The target was large ribosomal subunit protein uL14 from Elusimicrobium minutum.

Target sequence: MIQLRSIINVADNSGARKVQCFKVRGGHHRDIATLGDVIMCSVRDAIPTSSIKKGDVVRAVVVRVAREKRRKDGSYIRFDENAVCIINENGEPKGTRVFGPIARELRDKNFLKIISLAPEVI

Starting minibinder: SEKRRLYRLKRLVQYYLWEIDDEDDKKERKRIRKLLKKTVRKLIKVIKKLKNRKSVIKKFKKLLKIDDKKFEKNWNKIKKAFFKVLRQGL

Structure prediction before any mutation:
Amino acid sequence: MIQLRSIINVADNSGARKVQCFKVRGGHHRDIATLGDVIMCSVRDAIPTSSIKKGDVVRAVVVRVAREKRRKDGSYIRFDENAVCIINENGEPKGTRVFGPIARELRDKNFLKIISLAPEVI
Amino acid sequence: SEKRRLYRLKRLVQYYLWEIDDEDDKKERKRIRKLLKKTVRKLIKVIKKLKNRKSVIKKFKKLLKIDDKKFEKNWNKIKKAFFKVLRQGL
């Protein structure tokens, strides 16, 4: 589960390395985000030559969570970290590559481009 | 510094654009739109001092003239236009 003020690793080559969540998208008082949720973040760390700069306000989608999530078939999924991918105003990935495994839930949420860029979907 | 103020105003414009995009209540969207317009006016003033980018200023001023009905009806196009100007001008 990702909470407000959580600092999260970026799992793409967008240029952002770490972001801090300040809002969970949903138009109400949400304070916890999970797989496939869209969050609003400020960039905390970025590659110096990147078009994304520290402090930029970006939208990101949760692709990995470090805590167990129960799936419809009764199984549990858990990653070794929390991670996000940066998305633009069209909902498309900012980067061209996704690093490491991502959750299958992104397919259910129609993040198909992110799915296609990932080396593994679990 | 004025450069720090530019960055802070850019961030605030980004924030309000996302808030409008995420808000279900029409009256609240209108309230946030007023805040967005105020912030963009401040941003134009800072751009004039630092960069004097007439093309960027003209584009922001054009977006500020859009009335409330058109803003609501064409939000996705207007949102994309705002983000485009932010990327190219700043």

Every structure here, and every gain, loss or tie in binding, was computed rather than measured.

The first mutant combined Tyr7→His, Gln14→Tyr and Asp22→Gln, and was a poorer predicted binder than the starting design. All three sat on the binder's first helix. Tyr7 had made no consistent contact, but Gln14 had hydrogen-bonded to the backbone of target Val57, and Asp22 had formed salt bridges with target Lys23 and Arg25 and a hydrogen bond to the Gly26 backbone. The mutant could not be placed reliably. Losing those polar interactions was a plausible cause, though no change was tested separately.

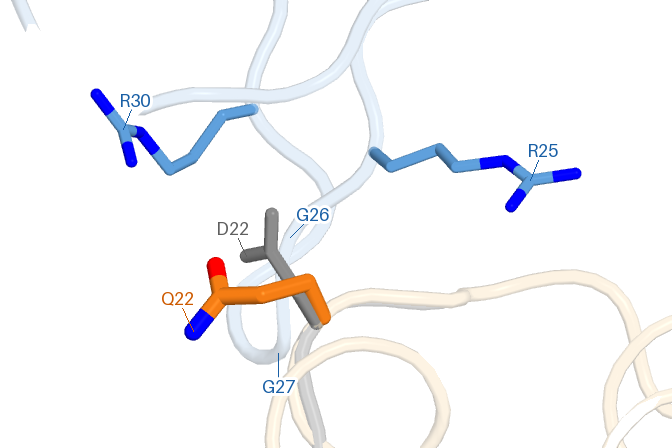
Asp22→Gln near target Arg25, Gly26 and Arg30, with the earlier binder overlaid on the mutant (old side chain gray, new one orange, target residues blue). Each close-up shows one of several predicted models, with close polar atoms joined by dashes; the text follows the consensus of the predictions, so the two can differ.

Next, again from the starting design, came Trp18→Tyr on helix 1 with Lys79→Arg and Lys80→Asn on helix 4, and computed binding went up. Tyr18 kept the tryptophan's contacts with target Met40, Arg59 and Glu89 and added Val57, suggesting that the smaller ring fitted this partly hydrophobic patch well. Where Lys79 had only grazed target Glu89, Arg79 lay against it and hydrogen-bonded to Asn90. Asn80 preserved the old lysine's hydrogen bond to that same residue. Elsewhere, binder Asp21 settled against target Arg59, while Asp22 lost its salt bridge to target Lys23. All three changes were carried forward.

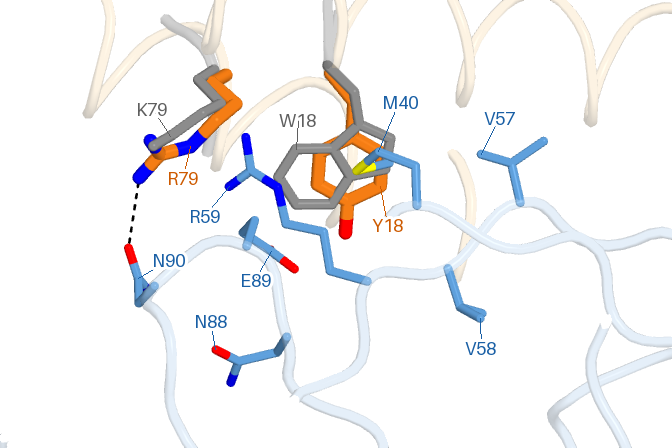
Trp18→Tyr and Lys79→Arg among target Met40, Val57, Arg59, Glu89 and Asn90.

Arg79→Val, made on that new design, was predicted to destabilize the complex greatly. No dependable binding arrangement emerged. A short, branched hydrocarbon side chain cannot replace arginine's hydrogen bond to target Asn90, and it probably lacked the reach to lie along Glu89 as well.

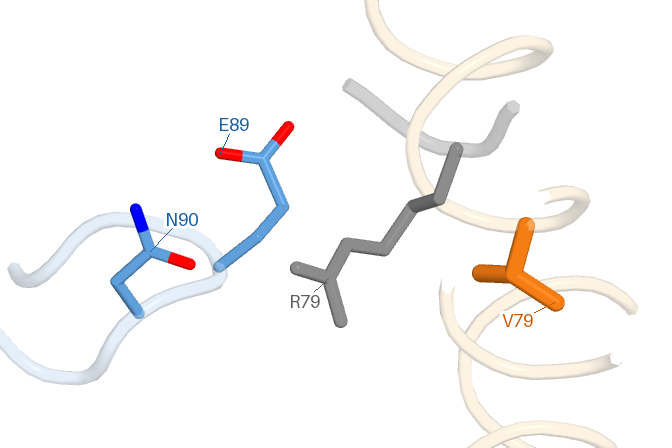
Arg79→Val beside target Glu89 and Asn90.

Combining Gln14→Val, Asp22→Gln and Asn80→Leu gave a much poorer predicted binder than the best design so far. Gln14 had hydrogen-bonded to the backbone of target Val57, Asp22 had paired with target Arg25 and Arg59, and Asn80 had hydrogen-bonded to target Asn90. The mutant's position on the target was uncertain. Swapping amides for hydrocarbons while neutralizing an acid probably removed too much polar complementarity, but the blame could not be divided.

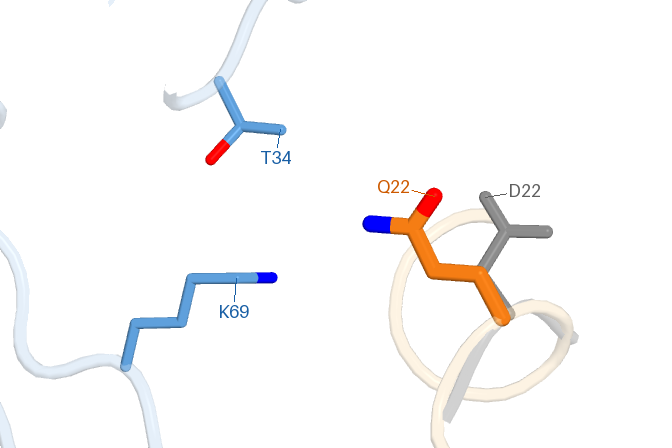
Asp22→Gln near target Thr34 and Lys69, with the binders overlaid.

With Arg11→Tyr alone, computed binding went down sharply. Arg11, on helix 1, had rested against Gly55 in a target strand, and the tyrosine mutant had no trustworthy placement. Glycine leaves the backbone exposed, and a flexible arginine may have fitted there more easily than a rigid ring, although that modest contact hardly explained so large a loss.

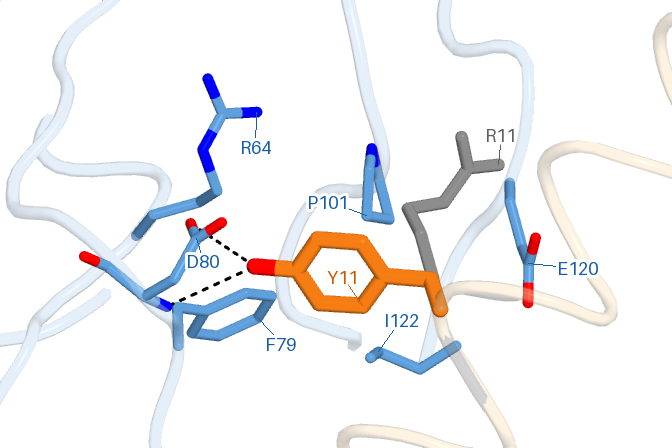
Arg11→Tyr near target Arg64, Phe79 and Asp80, with the binders overlaid.

Phe83→Trp, on helix 4, made a poorer predicted binder. Either ring leaned on target Glu89, but with tryptophan, binder Asn80 lost its hydrogen bond to target Asn90 and binder Asp21 no longer pressed against target Arg59. The extra bulk seemed to disturb other contacts without finding a new partner.

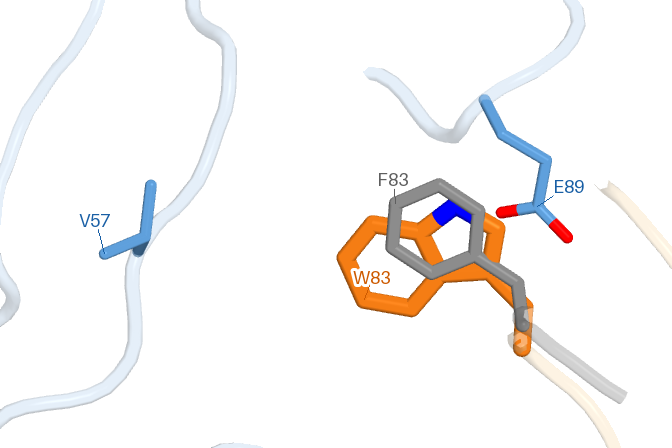
Phe83→Trp beside target Val57 and Glu89.

The mutant carrying Asn52→Gly, Phe60→His and Asn76→Lys was a far poorer predicted binder. These binder positions lay in a loop, helix 3 and helix 4, respectively, and none had touched the target consistently, so contacts did not explain why the modelled complex became unreliable. An effect on the binder's own fold was one possibility.

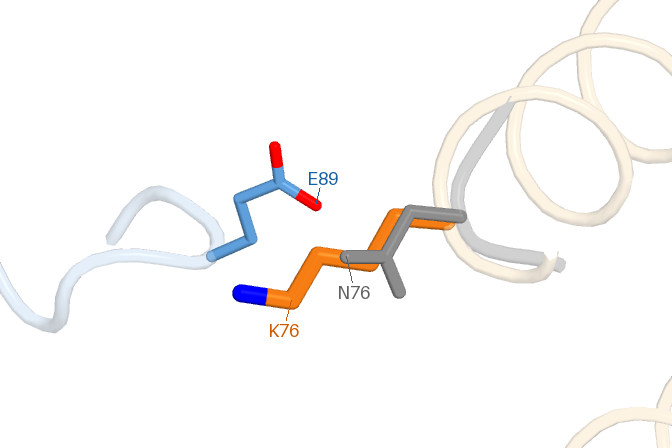
Asn76→Lys near target Glu89, with the binders overlaid.

Arg79→Lys restored the original residue at that position and was predicted to destabilize the complex. Lysine still lay against target Glu89 and hydrogen-bonded to its backbone, but neither it nor binder Asn80 bonded to target Asn90 any longer. This isolated a contribution from the earlier move to arginine. Since lysine cost less than valine had, length and positive charge apparently did part of the job, with arginine's broad guanidinium group adding the link to Asn90.

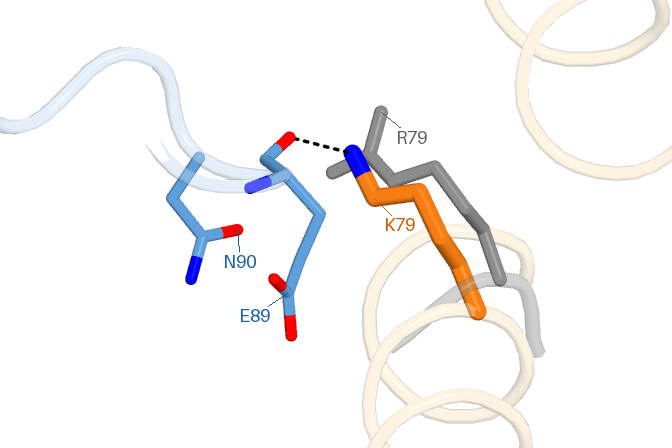
Arg79→Lys next to target Glu89 and Asn90.

When Tyr18→Glu, Arg79→Gln and Arg87→Asn were made together, computed binding went down steeply. All three original residues had contacted target Glu89, with Arg87 on helix 4 forming a salt bridge to it. The new contacts could not be read with confidence. Removing a ring and two positive charges while adding an acid probably left this face ill matched to the glutamate.

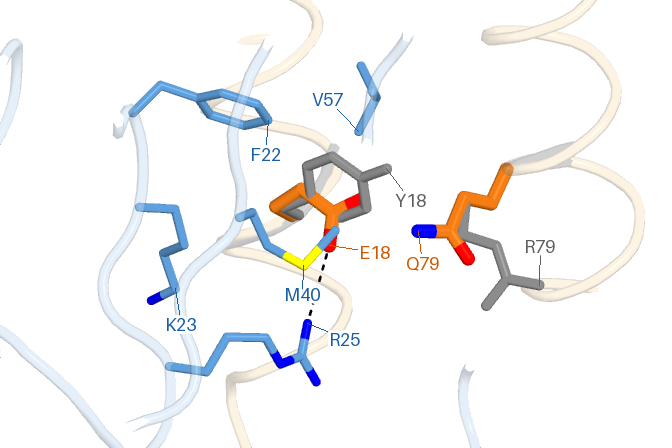
Tyr18→Glu and Arg79→Gln with target Phe22, Lys23, Arg25, Met40 and Val57, the binders overlaid.

Lys10→Arg, on helix 1, produced a much better predicted binder. Lysine had formed a salt bridge with target Asp56, and arginine formed one too, so the contacts alone did not account for the size of the gain. A guanidinium group can meet a carboxylate with paired hydrogen bonds, which may have improved the geometry. This became the best design so far.

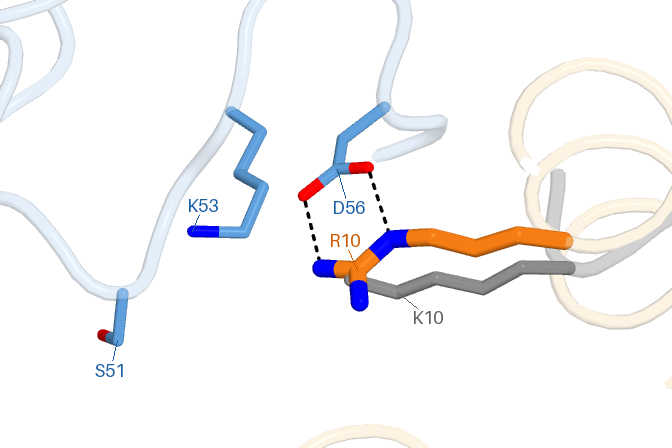
Lys10→Arg near target Ser51, Lys53 and Asp56.

On that background, Gln14→Lys, Arg79→Lys and Leu90→Tyr were predicted to destabilize the complex severely. Gln14 had been hydrogen-bonding to both target Asp56 and the Val57 backbone, and Arg79 to target Asn90 and the Glu89 backbone, while the binder's terminal Leu90 had no regular partner. No convincing placement was found for the mutant. Lysine at 79 had already been unfavorable alone, and lysine at 14 may have added to the cost because, unlike glutamine, its side chain cannot accept a hydrogen bond.

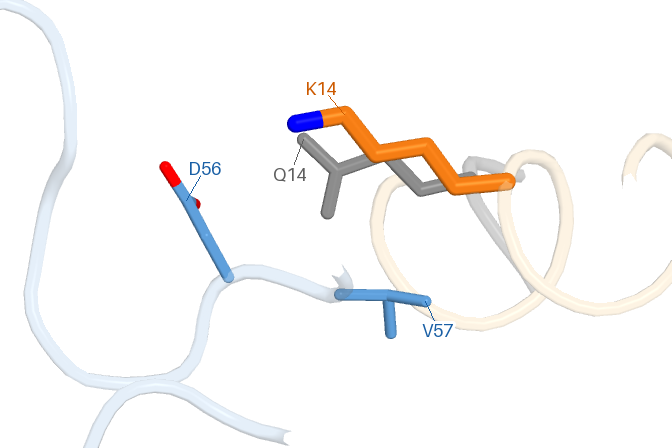
Gln14→Lys beside target Asp56 and Val57.

Tyr18→Glu by itself gave a far poorer predicted binder. The tyrosine had spanned target Met40, Val57, Arg59 and Glu89. With glutamate, the binder sat differently, and the new side chain touched target Phe22, Lys23 and Met40 and formed a salt bridge with Arg25. That charge pair apparently could not replace the broad aromatic surface that both tyrosine and tryptophan had offered.

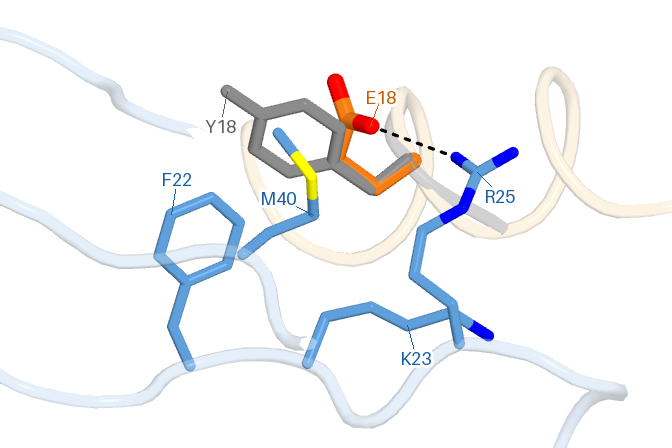
Tyr18→Glu among target Phe22, Lys23, Arg25 and Met40, with the binders overlaid.

With Leu6→Tyr and Leu12→Lys on helix 1 and Thr39→Ser on helix 2, computed binding went up greatly. None of these positions contacted the target consistently before or after, but binder Tyr7 now rested against target Lys53. The effect was presumably indirect, perhaps a shift in how helix 1 was presented, and no single change could be credited. All three were kept.

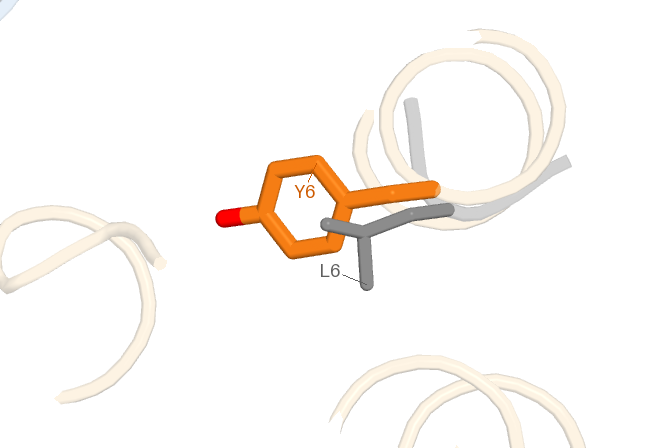
Leu6→Tyr, with no target residue near enough to draw.

Ile32→Leu, Arg53→Lys and Asn76→Lys together left computed binding about level with the best design so far. These binder residues, in helix 2, a loop and helix 4, had no lasting target contacts in either form. Binder Arg79 gained a hydrogen bond to the backbone of target Glu89 but also approached the like-charged target Arg59, effects that may have cancelled. The changes were not retained.

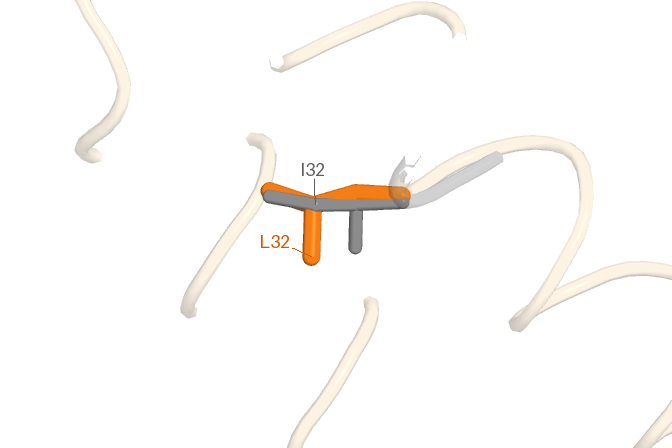
Ile32→Leu, with no target residue within drawing range.

Asp22→Glu made a poorer predicted binder. Aspartate had formed salt bridges with target Arg25 and Arg59. The longer glutamate kept both, reached target Lys23 too and lay against Arg25, so the contacts did not explain the decline. Holding a more flexible side chain in place may have cost more than the added interactions returned.

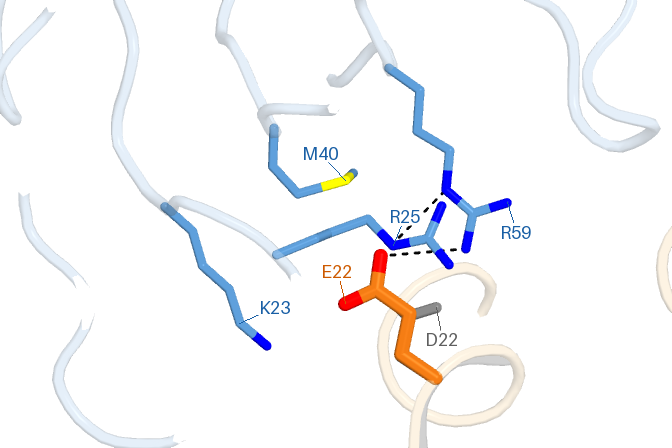
Asp22→Glu among target Lys23, Arg25, Met40 and Arg59.

After Arg87→Leu, computed binding went down. Arginine had formed a salt bridge with target Glu89 while sitting close to the positive Lys94, whereas leucine merely brushed target Ser51 and Lys94. The attraction to the glutamate was apparently worth more than any relief from repulsion.

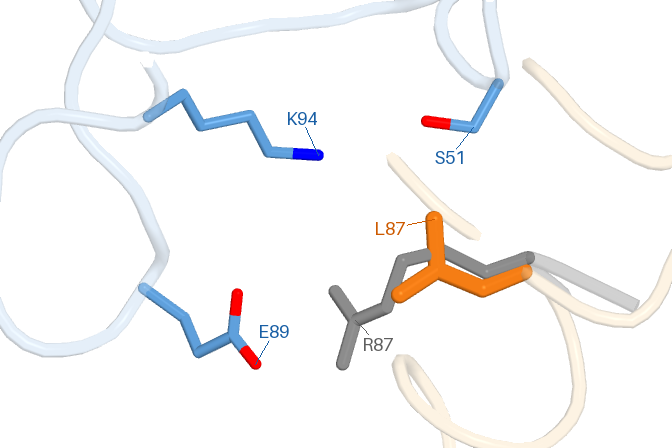
Arg87→Leu near target Ser51, Glu89 and Lys94.

Ile32→Leu and Leu43→Ala on helix 2, with Val85→Thr on helix 4, were predicted to leave the complex about as stable as before. Neither the old nor the new side chains engaged the target steadily. Binder Gln14 lost its hydrogen bond to target Asp56, hinting that this particular bond was dispensable. These changes were left out.

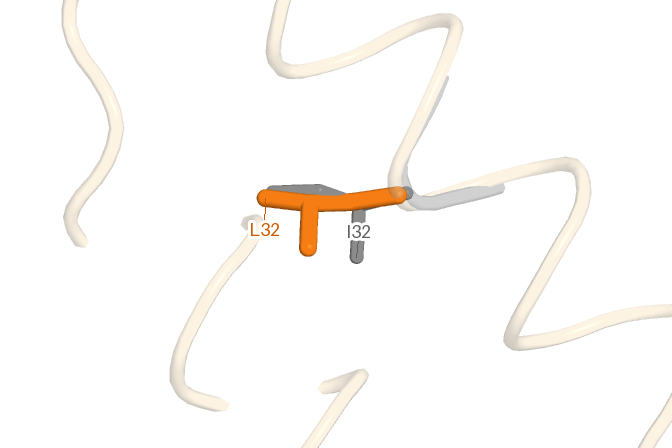
Ile32→Leu on the binder, with no target residue close enough to show.

The best design overall carried Leu6→Tyr, Lys10→Arg, Leu12→Lys, Trp18→Tyr, Thr39→Ser, Lys79→Arg and Lys80→Asn. It was a far better predicted binder than the starting design, and its interface was modelled with confidence.

Final sequence: SEKRRYYRLRRKVQYYLYEIDDEDDKKERKRIRKLLKKSVRKLIKVIKKLKNRKSVIKKFKKLLKIDDKKFEKNWNKIRNAFFKVLRQGL

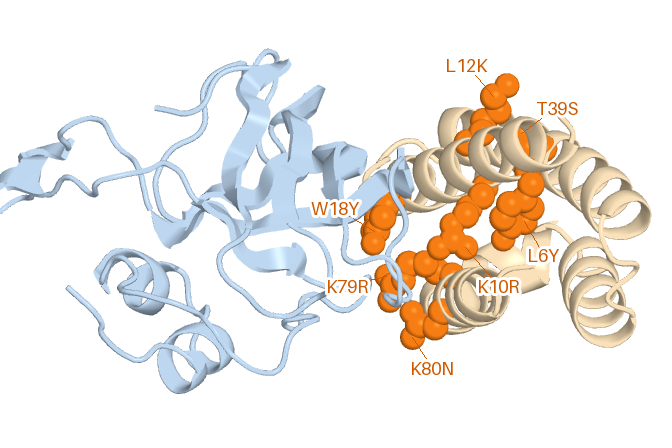
The whole final complex, with the target pale blue, the binder pale orange and side chains that differ from the start as orange spheres.

Taken together, the predictions favored a binder that laid helix 1 across the target's strands and set helix 4 against the loop bearing Glu89 and Asn90. On helix 1, single changes supported arginine at 10 for target Asp56, arginine at 11 over target Gly55, an aromatic ring at 18 against target Met40 and Val57, and the shorter acid, aspartate, at 22 for target Arg25 and Arg59. Gln14, bonded to the target's Val57 backbone, also looked worth keeping, though it was only changed in combinations. Binder Tyr15, Glu19 and Asp21 met target Phe22, Lys23 and Arg59, respectively, but were never varied.

On helix 4, the predictions favored arginines at 79 and 87 and phenylalanine at 83 around target Glu89, probably with a hydrogen-bonding residue at 80 for target Asn90. They disfavored aliphatic replacements for those arginines, an acid at 18, tyrosine at 11 and a larger ring at 83. Even conservative swaps mattered at 10, 22 and 79, and grouped changes outside the contact surface moved computed binding strongly in both directions, so neither kind could be assumed harmless.